# Fitting a Nanobody to the ATP Synthase Epsilon Subunit

The target is the epsilon subunit of the F1 part of ATP synthase, the enzyme that makes ATP, here from a member of the Mycoplasmatota.

Target sequence: MLTKNTTHLKITVPNGIFYEGDVEIVTLKTPSGYIGIQKGRSPLFSSIEIGVLTIGHSTDDNHIKCYIGGGLVYVEKDKVNIITDDIINIDNIDISRAQKDKENIEMVLSNNKDTIDILKLETKLKKTLYRIQSYNLYKKQ

The binder is a nanobody, a single antibody domain that usually grips its target through three loops, CDR1 to CDR3. Residues are numbered sequentially along each chain.

Starting design: EVQLVESGGGLVQTGDSLRLSCAASGSISRISQMAWFRQAPGKQRELVARVFGGNNTNYADFAKVRFTISRDTAKQTVYLQMSSLRPEDTAVYYCAVYPSGDRYWGQGTQVTVSS

Predicted structure:
């Protein structure tokens, strides 16, 4: 038997399924740092930190790198379930729009210091900066 | 075992359109990615487009405007609609699927665009 060791990954977003399929590994950032989830991983329930989610081994030409801005991961014996409202394949990031969004958020923060709005805007800025950083580091040429 | 059946290639003239299709069958239960590649004579095989998850797509730069990838998940079939074909698009077009991380290839279908 030459069947590869895989786990079933399902990534759900508000408008449906972002990804579903059998994968050898999925890598994502938790509060404890980056982890790789493979077949046979102990049960886990965790939040997902802003970062890069990688589907498959980074050395495989079919791997998919995504920016993910948060979410929840639930790992079962042979299943990995991820729920998020902020995920995009890095190759599909519109870098010009992301840079414009950064500039707009920075302008609003410098001009208006309403306490309630500041926390929301700082979170948006952190996500935008990470999206830009992820694109610059991992965009396939 | 996975079997891929490609169709839709042929000889056409500059400016014409073609629609390629590739049906996957066999012992595959779930296909996570489906893709089209092409190989022109003397060149390396290159990605044209892929589709994964729901409706997520990636296109090579040369394909972004003129080609459209789509799939019918229930039939495990991927399509490539090619418009405004040019002689540079002459190549063998290969279907690829990724059921478990490994890539499976079809035998290819020839597309020839004459001037």
């Amino acid at each position: 038997m030459l069947t590869k060791n895989t786990t079933h990954l399902k990534i759900t977003v508000p408008n449906g399924i972002f990804y579903e399929g059998d994968v050898e590994i999925v890598t994502l950032k938790t509060p404890s740092g980056y982890i790789g989830i493979q077949k046979g991983r102990s049960p886990l329930f965790s939040s997902i930190e802003i970062g890069v989610l990688t589907i498959g081994h980074s050395t495989d030409d079919n791997h998919i790198k995504c920016y993910i801005g948060g979410g929840l991961v639930y790992v079962e014996k042979d299943k990995v379930n991820i729920i998020t409202d902020d995920i995009i394949n890095i190759d599909n990031i519109d870098i010009s729009r992301a840079q414009k969004d950064k500039e707009n958020i920075e302008m609003v923060l410098s001009n208006n210091k309403d306490t309630i709005d500041i926390l929301k805007l700082e979170t948006k800025l952190k996500k935008t900066l990470y999206r830009i950083q992820s694109y610059n580091l991992y965009k396939k040429q | 075992e996975v079997q891929l059946v490609e169709s839709g290639g042929g000889l056409v003239q500059t400016g014409d359109s073609l629609r390629l299709s590739c049906a996957a069958s066999g012992s595959i239960s779930r296909i996570s990615q489906m893709a089209w590649f092409r190989q022109a004579p003397g060149k390396q095989r290159e990605l044209v487009a892929r589709v994964f998850g729901g409706n997520n797509t990636n296109y090579a730069d040369f394909a972004k405007v003129r080609f459209t990838i789509s799939r019918d998940t229930a039939k495990q079939t991927v399509y490539l609609q090619m418009s405004s074909l040019r002689p540079e698009d002459t190549a063998v077009y290969y279907c690829a699927v990724y059921p478990s991380g490994d890539r499976y290839w079809g035998q290819g279908t020839q597309v020839t665009v004459s001037s």

The starting design sits across a target strand running from Gly16 to Asp22 and reaches nearby loops. In CDR1, Arg30 pairs with target Asp22 and His8, Ser32 hydrogen-bonds to Tyr19, and Gln33 reaches the backbone of Asn62. In CDR2, Phe52 lies against Phe18, Tyr19, Ile64 and Asn89, while Asn56 and Asn58 hydrogen-bond to Phe18 and to Asn89 and Asn92. In CDR3, Tyr98 covers Asn62, Asp102 pairs with Lys4, and Arg103 pairs with Asp61.

Structures and outcomes alike are computed by a prediction model; no experiment has confirmed any of them. Each step mutates the template, meaning the best design so far.

## Arg30 to Pro, Ile31 to Tyr, Phe52 to Trp

What happens when CDR1 trades a charge for a proline and gains an aromatic ring, while CDR2 swaps one ring for a larger one?

Predicted binding is far stronger, and all three mutations enter the template. Pro30 loses Arg30's contacts with His8 and Asp22, and Ser32 and Gly54 lose their hydrogen bonds to Tyr19 and Ile17. In return, Tyr31 rests on Ile17 and Glu20, where Ile31 had no steady contact, and Trp52 keeps all of Phe52's neighbors. The added aromatic surface may outweigh the lost polar contacts, though the three mutations are not separated.

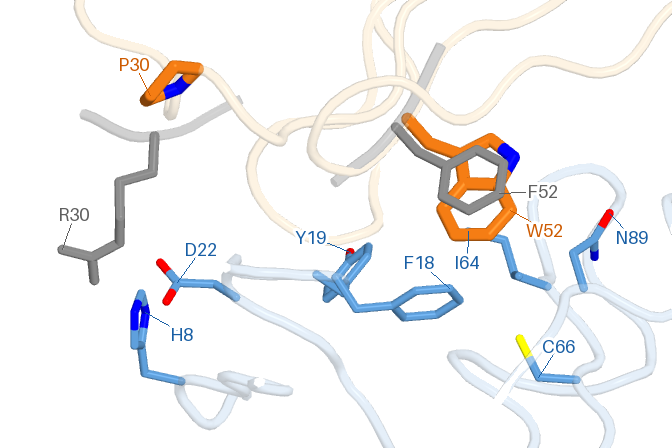
Phe52 to Trp and Arg30 to Pro, with the old side chains gray, the new ones orange and target residues including His8, Phe18, Tyr19 and Asp22 blue. Throughout, dashed lines are the polar contacts of just the one model drawn; the text counts only contacts that most of the models share.

## Tyr31 to Ile, Trp52 to Phe, Asp102 to Ser

Can the two aromatic positions go back to their starting residues while CDR3 gives up an acid?

The trio is a much poorer predicted binder, and the template stands. Tyr31 touches Ile17 and Glu20, Trp52 covers the Phe18 to Asn89 patch, and Asp102 pairs with Lys4. The model cannot place the variant reliably, so its new contacts are unknown. Lost aromatic surface is a plausible cause, but any of the three could be responsible.

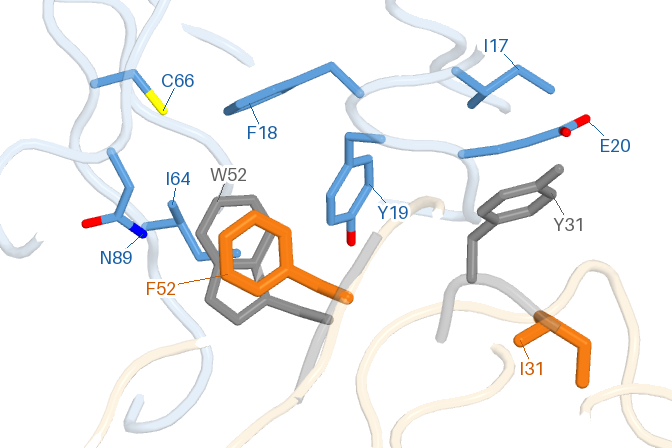
Trp52 to Phe and Tyr31 to Ile, with target residues including Ile17, Phe18, Tyr19 and Glu20.

## Tyr31 to His, Arg50 to Glu, Tyr98 to Ser

What if each loop changes one residue, with a charge reversed in CDR2?

Predicted affinity falls sharply, so nothing is carried forward. In the template, Tyr31 lies on Ile17 and Glu20, Arg50 hydrogen-bonds to the backbone of His63, and Tyr98 covers Asn62. The variant's placement is too uncertain to show what replaces them. Glu50 reverses Arg50's charge and may not stand in for it, but the blame cannot be divided.

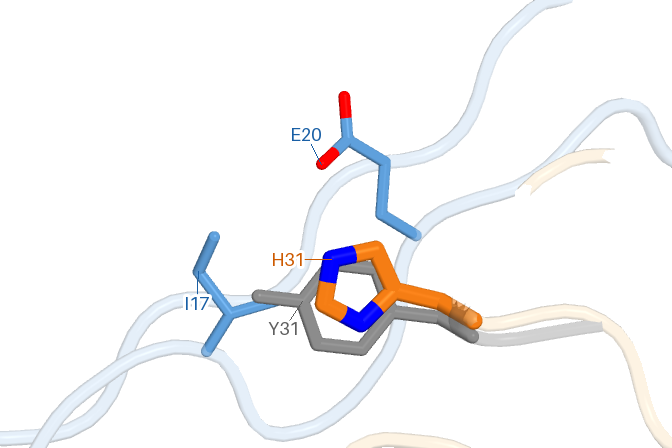
Tyr31 to His, with the variant laid onto the earlier design's pose, beside target Ile17 and Glu20.

## Tyr31 to Ile, Asn58 to Gln, Gly101 to His

Does a longer amide in CDR2 work alongside an aliphatic residue in CDR1 and a ring in CDR3?

This combination comes out far behind in the prediction, and the template is kept. Asn58 hydrogen-bonds to Asn89 and Asn92, and the backbone of Gly101 bonds to Asn62. Gln58 keeps the amide but is longer, so it may fit those two partners less well. No dependable pose exists to test that, and the other two mutations may matter as much.

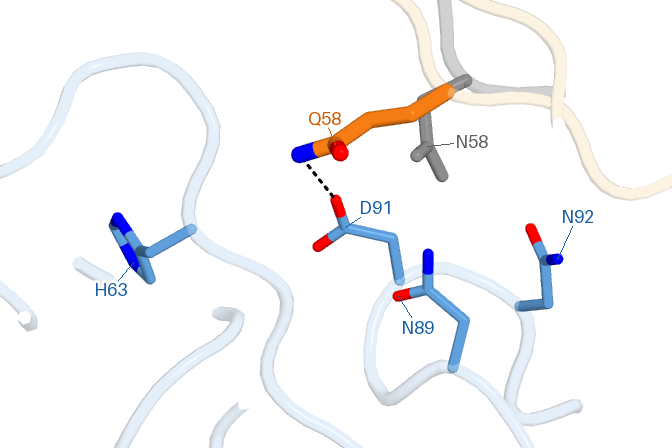
Asn58 to Gln, with target residues His63, Asn89, Asp91 and Asn92.

## Gly53 to Pro

Will a CDR2 glycine accept a rigid ring?

It is predicted to diminish binding greatly, and Gly53 stays. Gly53 makes only light contact with Phe18 and Tyr19, so little direct contact is at stake. Proline adds bulk and restricts the backbone, which may disturb the loop around it. This mutation is alone, so the predicted loss belongs to it, even though the new pose is unreliable.

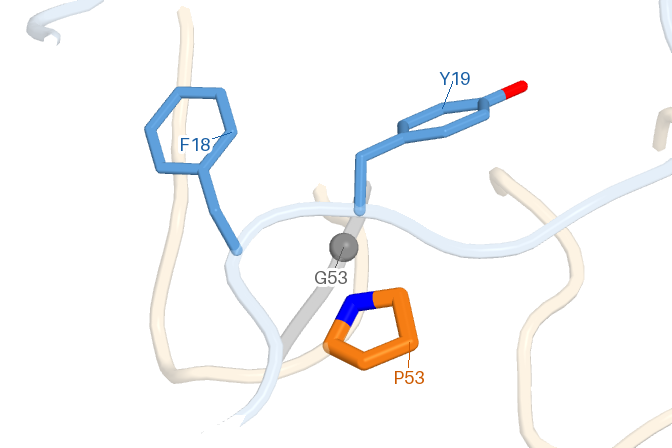
Gly53 to Pro, with target residues Phe18 and Tyr19.

## Gly53 to Arg, Gly54 to Ala, Tyr98 to Trp

Can side chains on both CDR2 glycines, plus a larger CDR3 ring, add useful contact?

Predicted binding is weaker, and the template does not change. Yet contacts are gained: Arg53 hydrogen-bonds to Asn15 and the backbone of Ile17 and lies on Ile17 and Phe18, while Trp98 still covers Asn62. Tyr31 and Ser32 also form backbone hydrogen bonds with Glu20. Against this, Ala54 has no steady contact, and Thr57 and Asn58 lose their hydrogen bonds to Asn92. The gains may come at the cost of that edge of the interface.

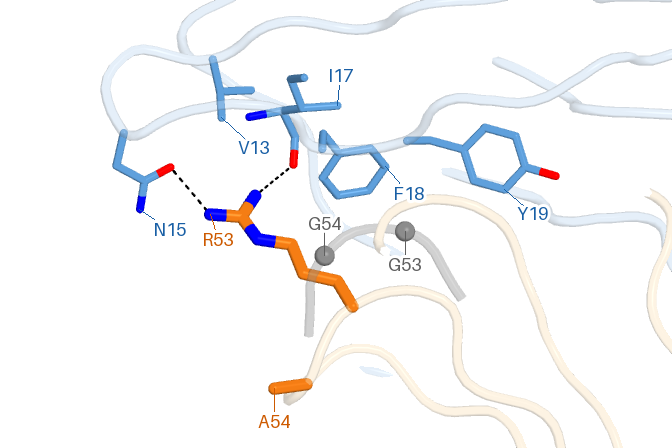
Gly53 to Arg and Gly54 to Ala, with target residues including Asn15, Ile17, Phe18 and Tyr19.

## Trp52 to Phe, Tyr98 to Lys

How does the design respond to a smaller ring in CDR2 and a charge in place of a CDR3 ring?

The pair is a far poorer predicted binder, so Trp52 and Tyr98 remain. Trp52 spans Phe18, Tyr19, Ile64 and Asn89, and Tyr98 covers Asn62. Both mutations reduce aromatic surface, which may be the common problem. The model settles on no clear arrangement, and the two effects stay entangled.

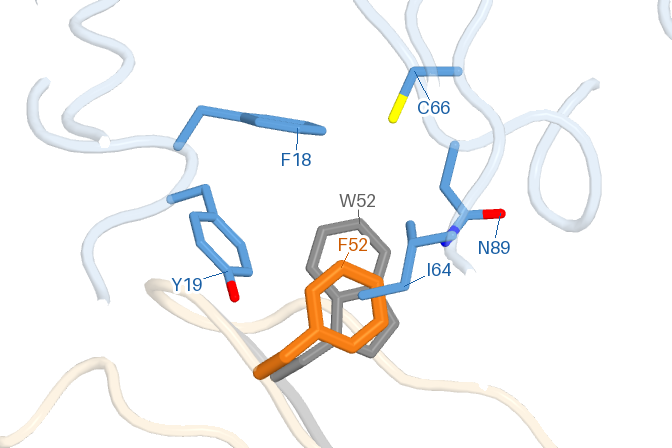
Trp52 to Phe, with target residues including Phe18, Tyr19, Ile64 and Asn89.

## Tyr31 to Ile, Gln33 to Glu

What does a negative charge do at position 33 when position 31 also loses its ring?

Predicted affinity drops by a large margin, and neither mutation is kept. The side chain of Gln33 hydrogen-bonds to the backbone of Asn62, close to the acidic Asp61. Glu33 is similar in size but charged, which may suit this spot less well. Tyr31 gives up its ring in the same step, and the uncertain pose cannot separate the two.

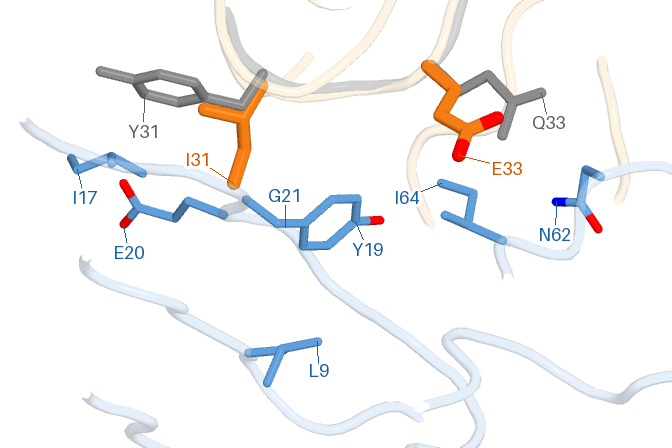
Gln33 to Glu and Tyr31 to Ile, with the variant laid onto the earlier design's pose, near target residues including Ile17, Glu20 and Asn62.

## Tyr31 to Asn, Ser32 to His, Ser100 to Ile

Could CDR1 turn more polar at 31 and bulkier at 32 while CDR3 takes on a greasy side chain?

The variant falls far behind in the prediction, leaving the template as it was. Only Tyr31 has firm contacts to lose, with Ile17 and Glu20; Ser32 has none, and Ser100 just grazes Lys4, Thr6 and Asp22. Asn31 is small and polar, a likely poor substitute for an aromatic ring. Still, the bulkier residues at 32 and 100 could contribute.

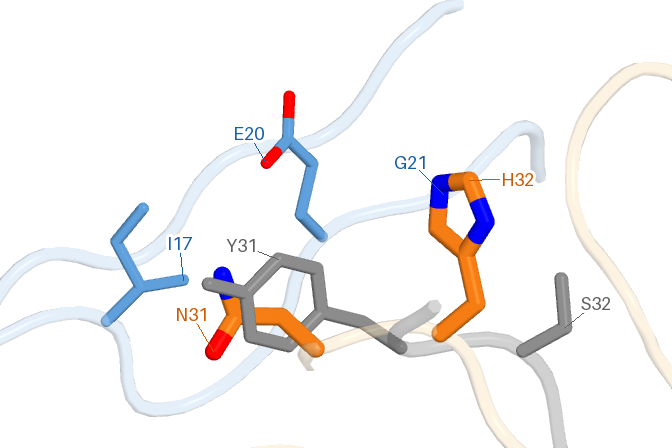
Tyr31 to Asn and Ser32 to His, with target residues Ile17, Glu20 and Gly21.

## Arg50 to Asn

Is a short, neutral side chain enough at position 50?

By itself, this mutation makes predicted binding far weaker, and Arg50 stays. Arg50 hydrogen-bonds to the backbone of His63, whereas Asn50 finds no steady partner. Asn58 also loses its hydrogen bonds to Asn89 and Asn92. Asn50 is probably too short to replace Arg50, and the damage appears to extend to its neighbor.

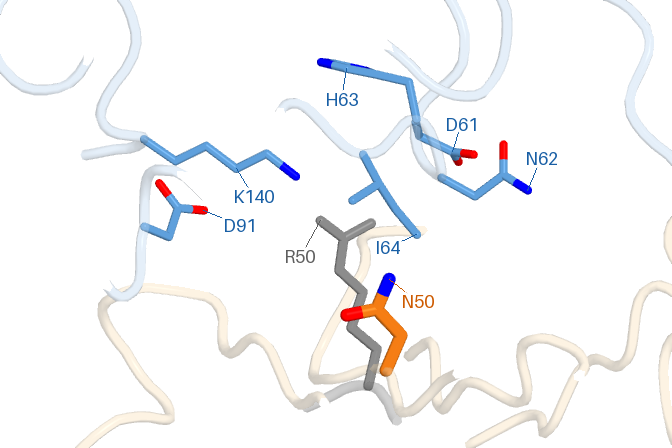
Arg50 to Asn, with target residues including Asp61, Asn62, His63 and Lys140.

## Asp102 to Ser

What if the acid facing Lys4 is removed on its own?

Predicted binding is stronger, and Ser102 joins the template. Asp102 forms a salt bridge with Lys4, while Ser102 only brushes Leu2 and Lys4. The contacts do not explain the gain; they would suggest a loss. What the step does show is that this salt bridge is dispensable in the prediction, and that Ser102 alone does not account for the earlier trio's poor result.

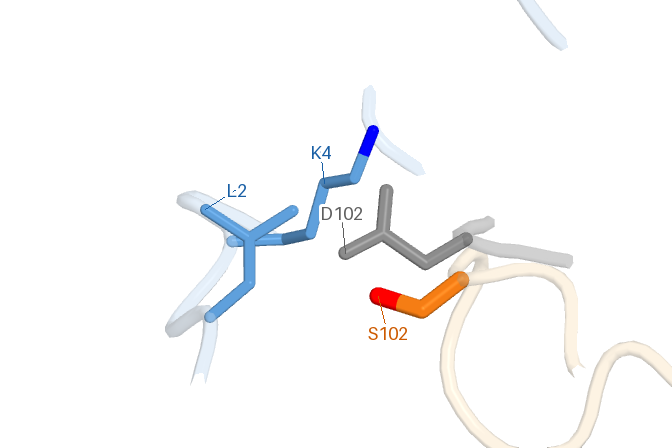
Asp102 to Ser, with target residues Leu2 and Lys4.

## Arg103 to Lys

Does one positive charge serve as well as another opposite Asp61?

Lys103 is a poorer predicted binder, so Arg103 is retained. Both side chains form the salt bridge with Asp61, so the listed contacts do not account for the drop. Arginine's larger charged group may suit Asp61 better than lysine's single amine.

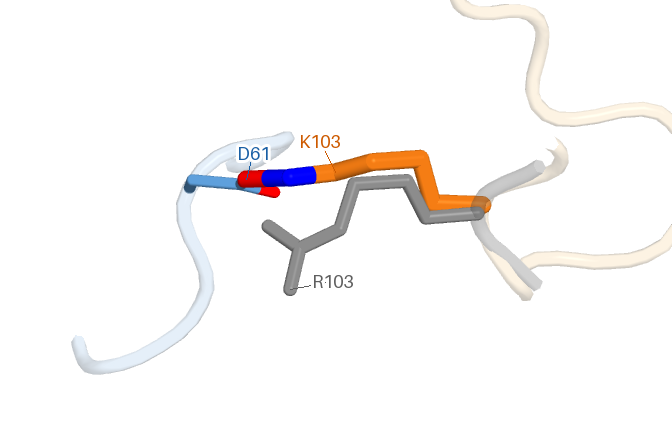
Arg103 to Lys, with target residue Asp61.

## Gly53 to Met, Ser102 to Gln

Can a flexible, greasy side chain succeed at position 53 while CDR3 gets a longer polar one?

The prediction puts this pair far behind, and both residues revert. Gly53 and Ser102 each touch the target only lightly, at Phe18 and Tyr19 and at Leu2 and Lys4. Added bulk at either place may crowd the fit. With no trustworthy pose, the share of each is unknown.

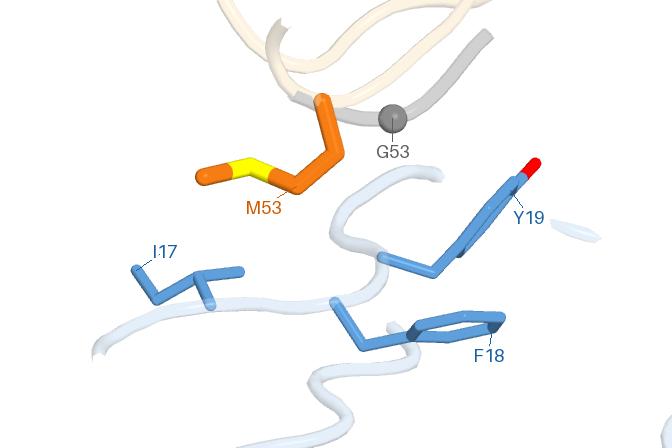
Gly53 to Met, with target residues Ile17, Phe18 and Tyr19.

## Ser32 to Gly, Gly54 to Ser

What follows when CDR1 loses a small side chain and CDR2 gains one?

The pair is predicted to boost binding, and both mutations are carried forward. Gly32 forms a backbone-to-backbone hydrogen bond with Glu20, where Ser32 had no steady contact. Ser54 bonds to the backbone of Ile17 through both its own backbone and its side chain. Ser29 now reaches the backbone of Glu20, and Trp52 that of Phe18, though Trp52 no longer lies against Phe18's side chain. More hydrogen bonding along the strand probably helps, but the credit is shared.

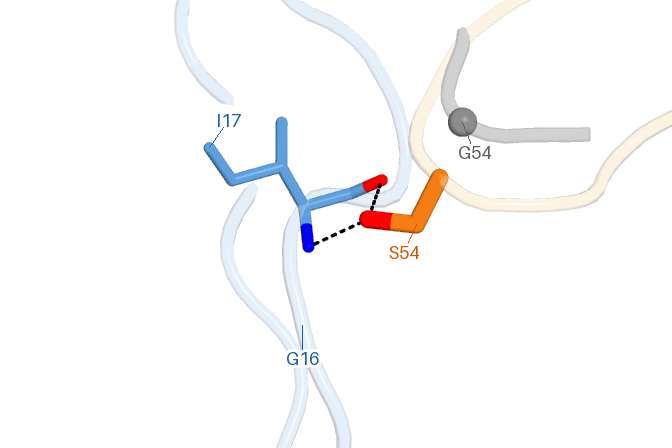
Gly54 to Ser, with target residues Gly16 and Ile17.

## Ser29 to Arg, Trp52 to Val, Ser102 to Gln

Can position 52 do without a ring while positions 29 and 102 grow longer?

Predicted affinity falls heavily, and the template holds. Trp52 bonds to the backbone of Phe18 and covers Tyr19, Ile64 and Asn89; Ser29 bonds to the backbone of Glu20. Val52 has no ring and far less surface, a plausible weakness. The pose is unresolved, and the other mutations may add to the loss.

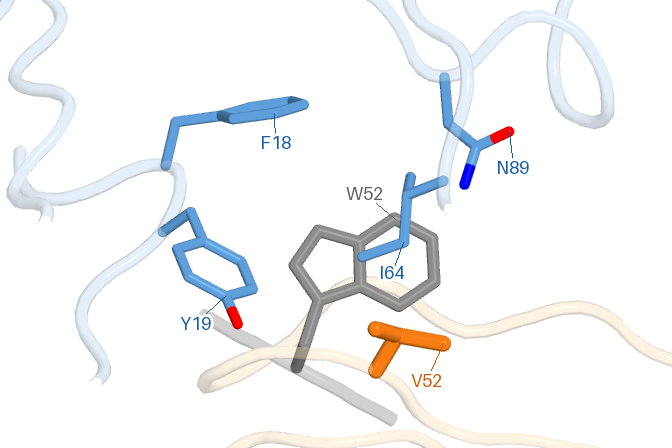
Trp52 to Val, with target residues Phe18, Tyr19, Ile64 and Asn89.

## Gln33 to Asn

Does the same amide work on a shorter side chain?

On its own, Asn33 is predicted to weaken binding greatly, so Gln33 stays. Gln33 hydrogen-bonds to the backbone of Asn62; Asn33 only skims Asn62 and Ile64. The shorter side chain probably cannot keep that bond.

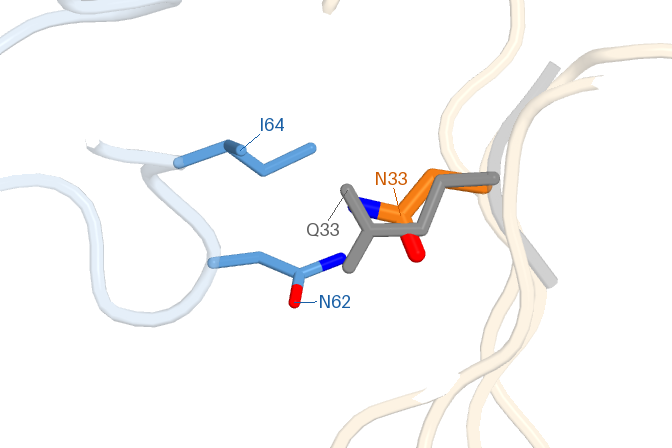
Gln33 to Asn, with target residues Asn62 and Ile64.

## The best design and what this target wants

The best design is the template after Ser32 to Gly and Gly54 to Ser. It differs from the start at six positions: Pro30, Tyr31, Gly32, Trp52, Ser54 and Ser102. It is a far better predicted binder than the start, with moderate confidence in its interface.

Final design: EVQLVESGGGLVQTGDSLRLSCAASGSISPYGQMAWFRQAPGKQRELVARVWGSNNTNYADFAKVRFTISRDTAKQTVYLQMSSLRPEDTAVYYCAVYPSGSRYWGQGTQVTVSS

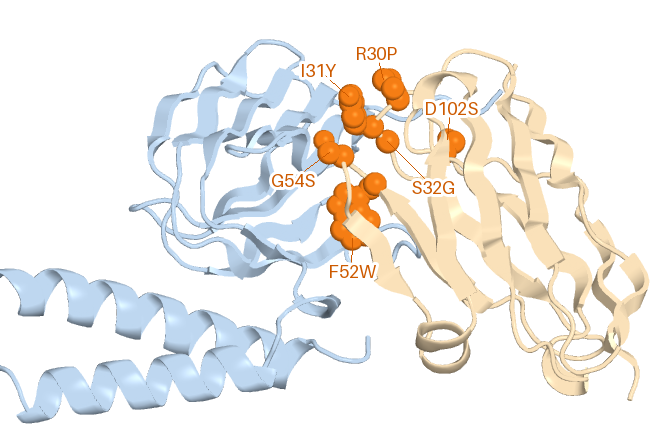
The whole final complex, with the target pale blue, the binder pale orange and the side chains that differ from the start shown as orange spheres.

The clearest lessons come from mutations made alone. The predictions favor a long, neutral amide at 33 to reach Asn62, arginine at 50 to reach His63, and arginine rather than lysine at 103 to face Asp61. They disfavor proline at 53, and the larger side chains tried there, in company, also did poorly. At 102, serine beats aspartate, so a salt bridge with Lys4 is not needed.

Other lessons are less certain because mutations came together. Aromatic residues at 31 and 52 are favored over Ile17 and the patch formed by Phe18, Tyr19, Ile64 and Asn89. Glycine at 32 and serine at 54 seem to suit the strand's backbone. Asn58 and Tyr98 are best left alone for now, since every variant that changed them did worse.

For this target, then, the predictions favor broad rings over the greasy patch, hydrogen bonds along the strand, and side chains of the right length around Asp61 to His63. They warn against bulk at 53, and against counting contacts as proof of a better binder.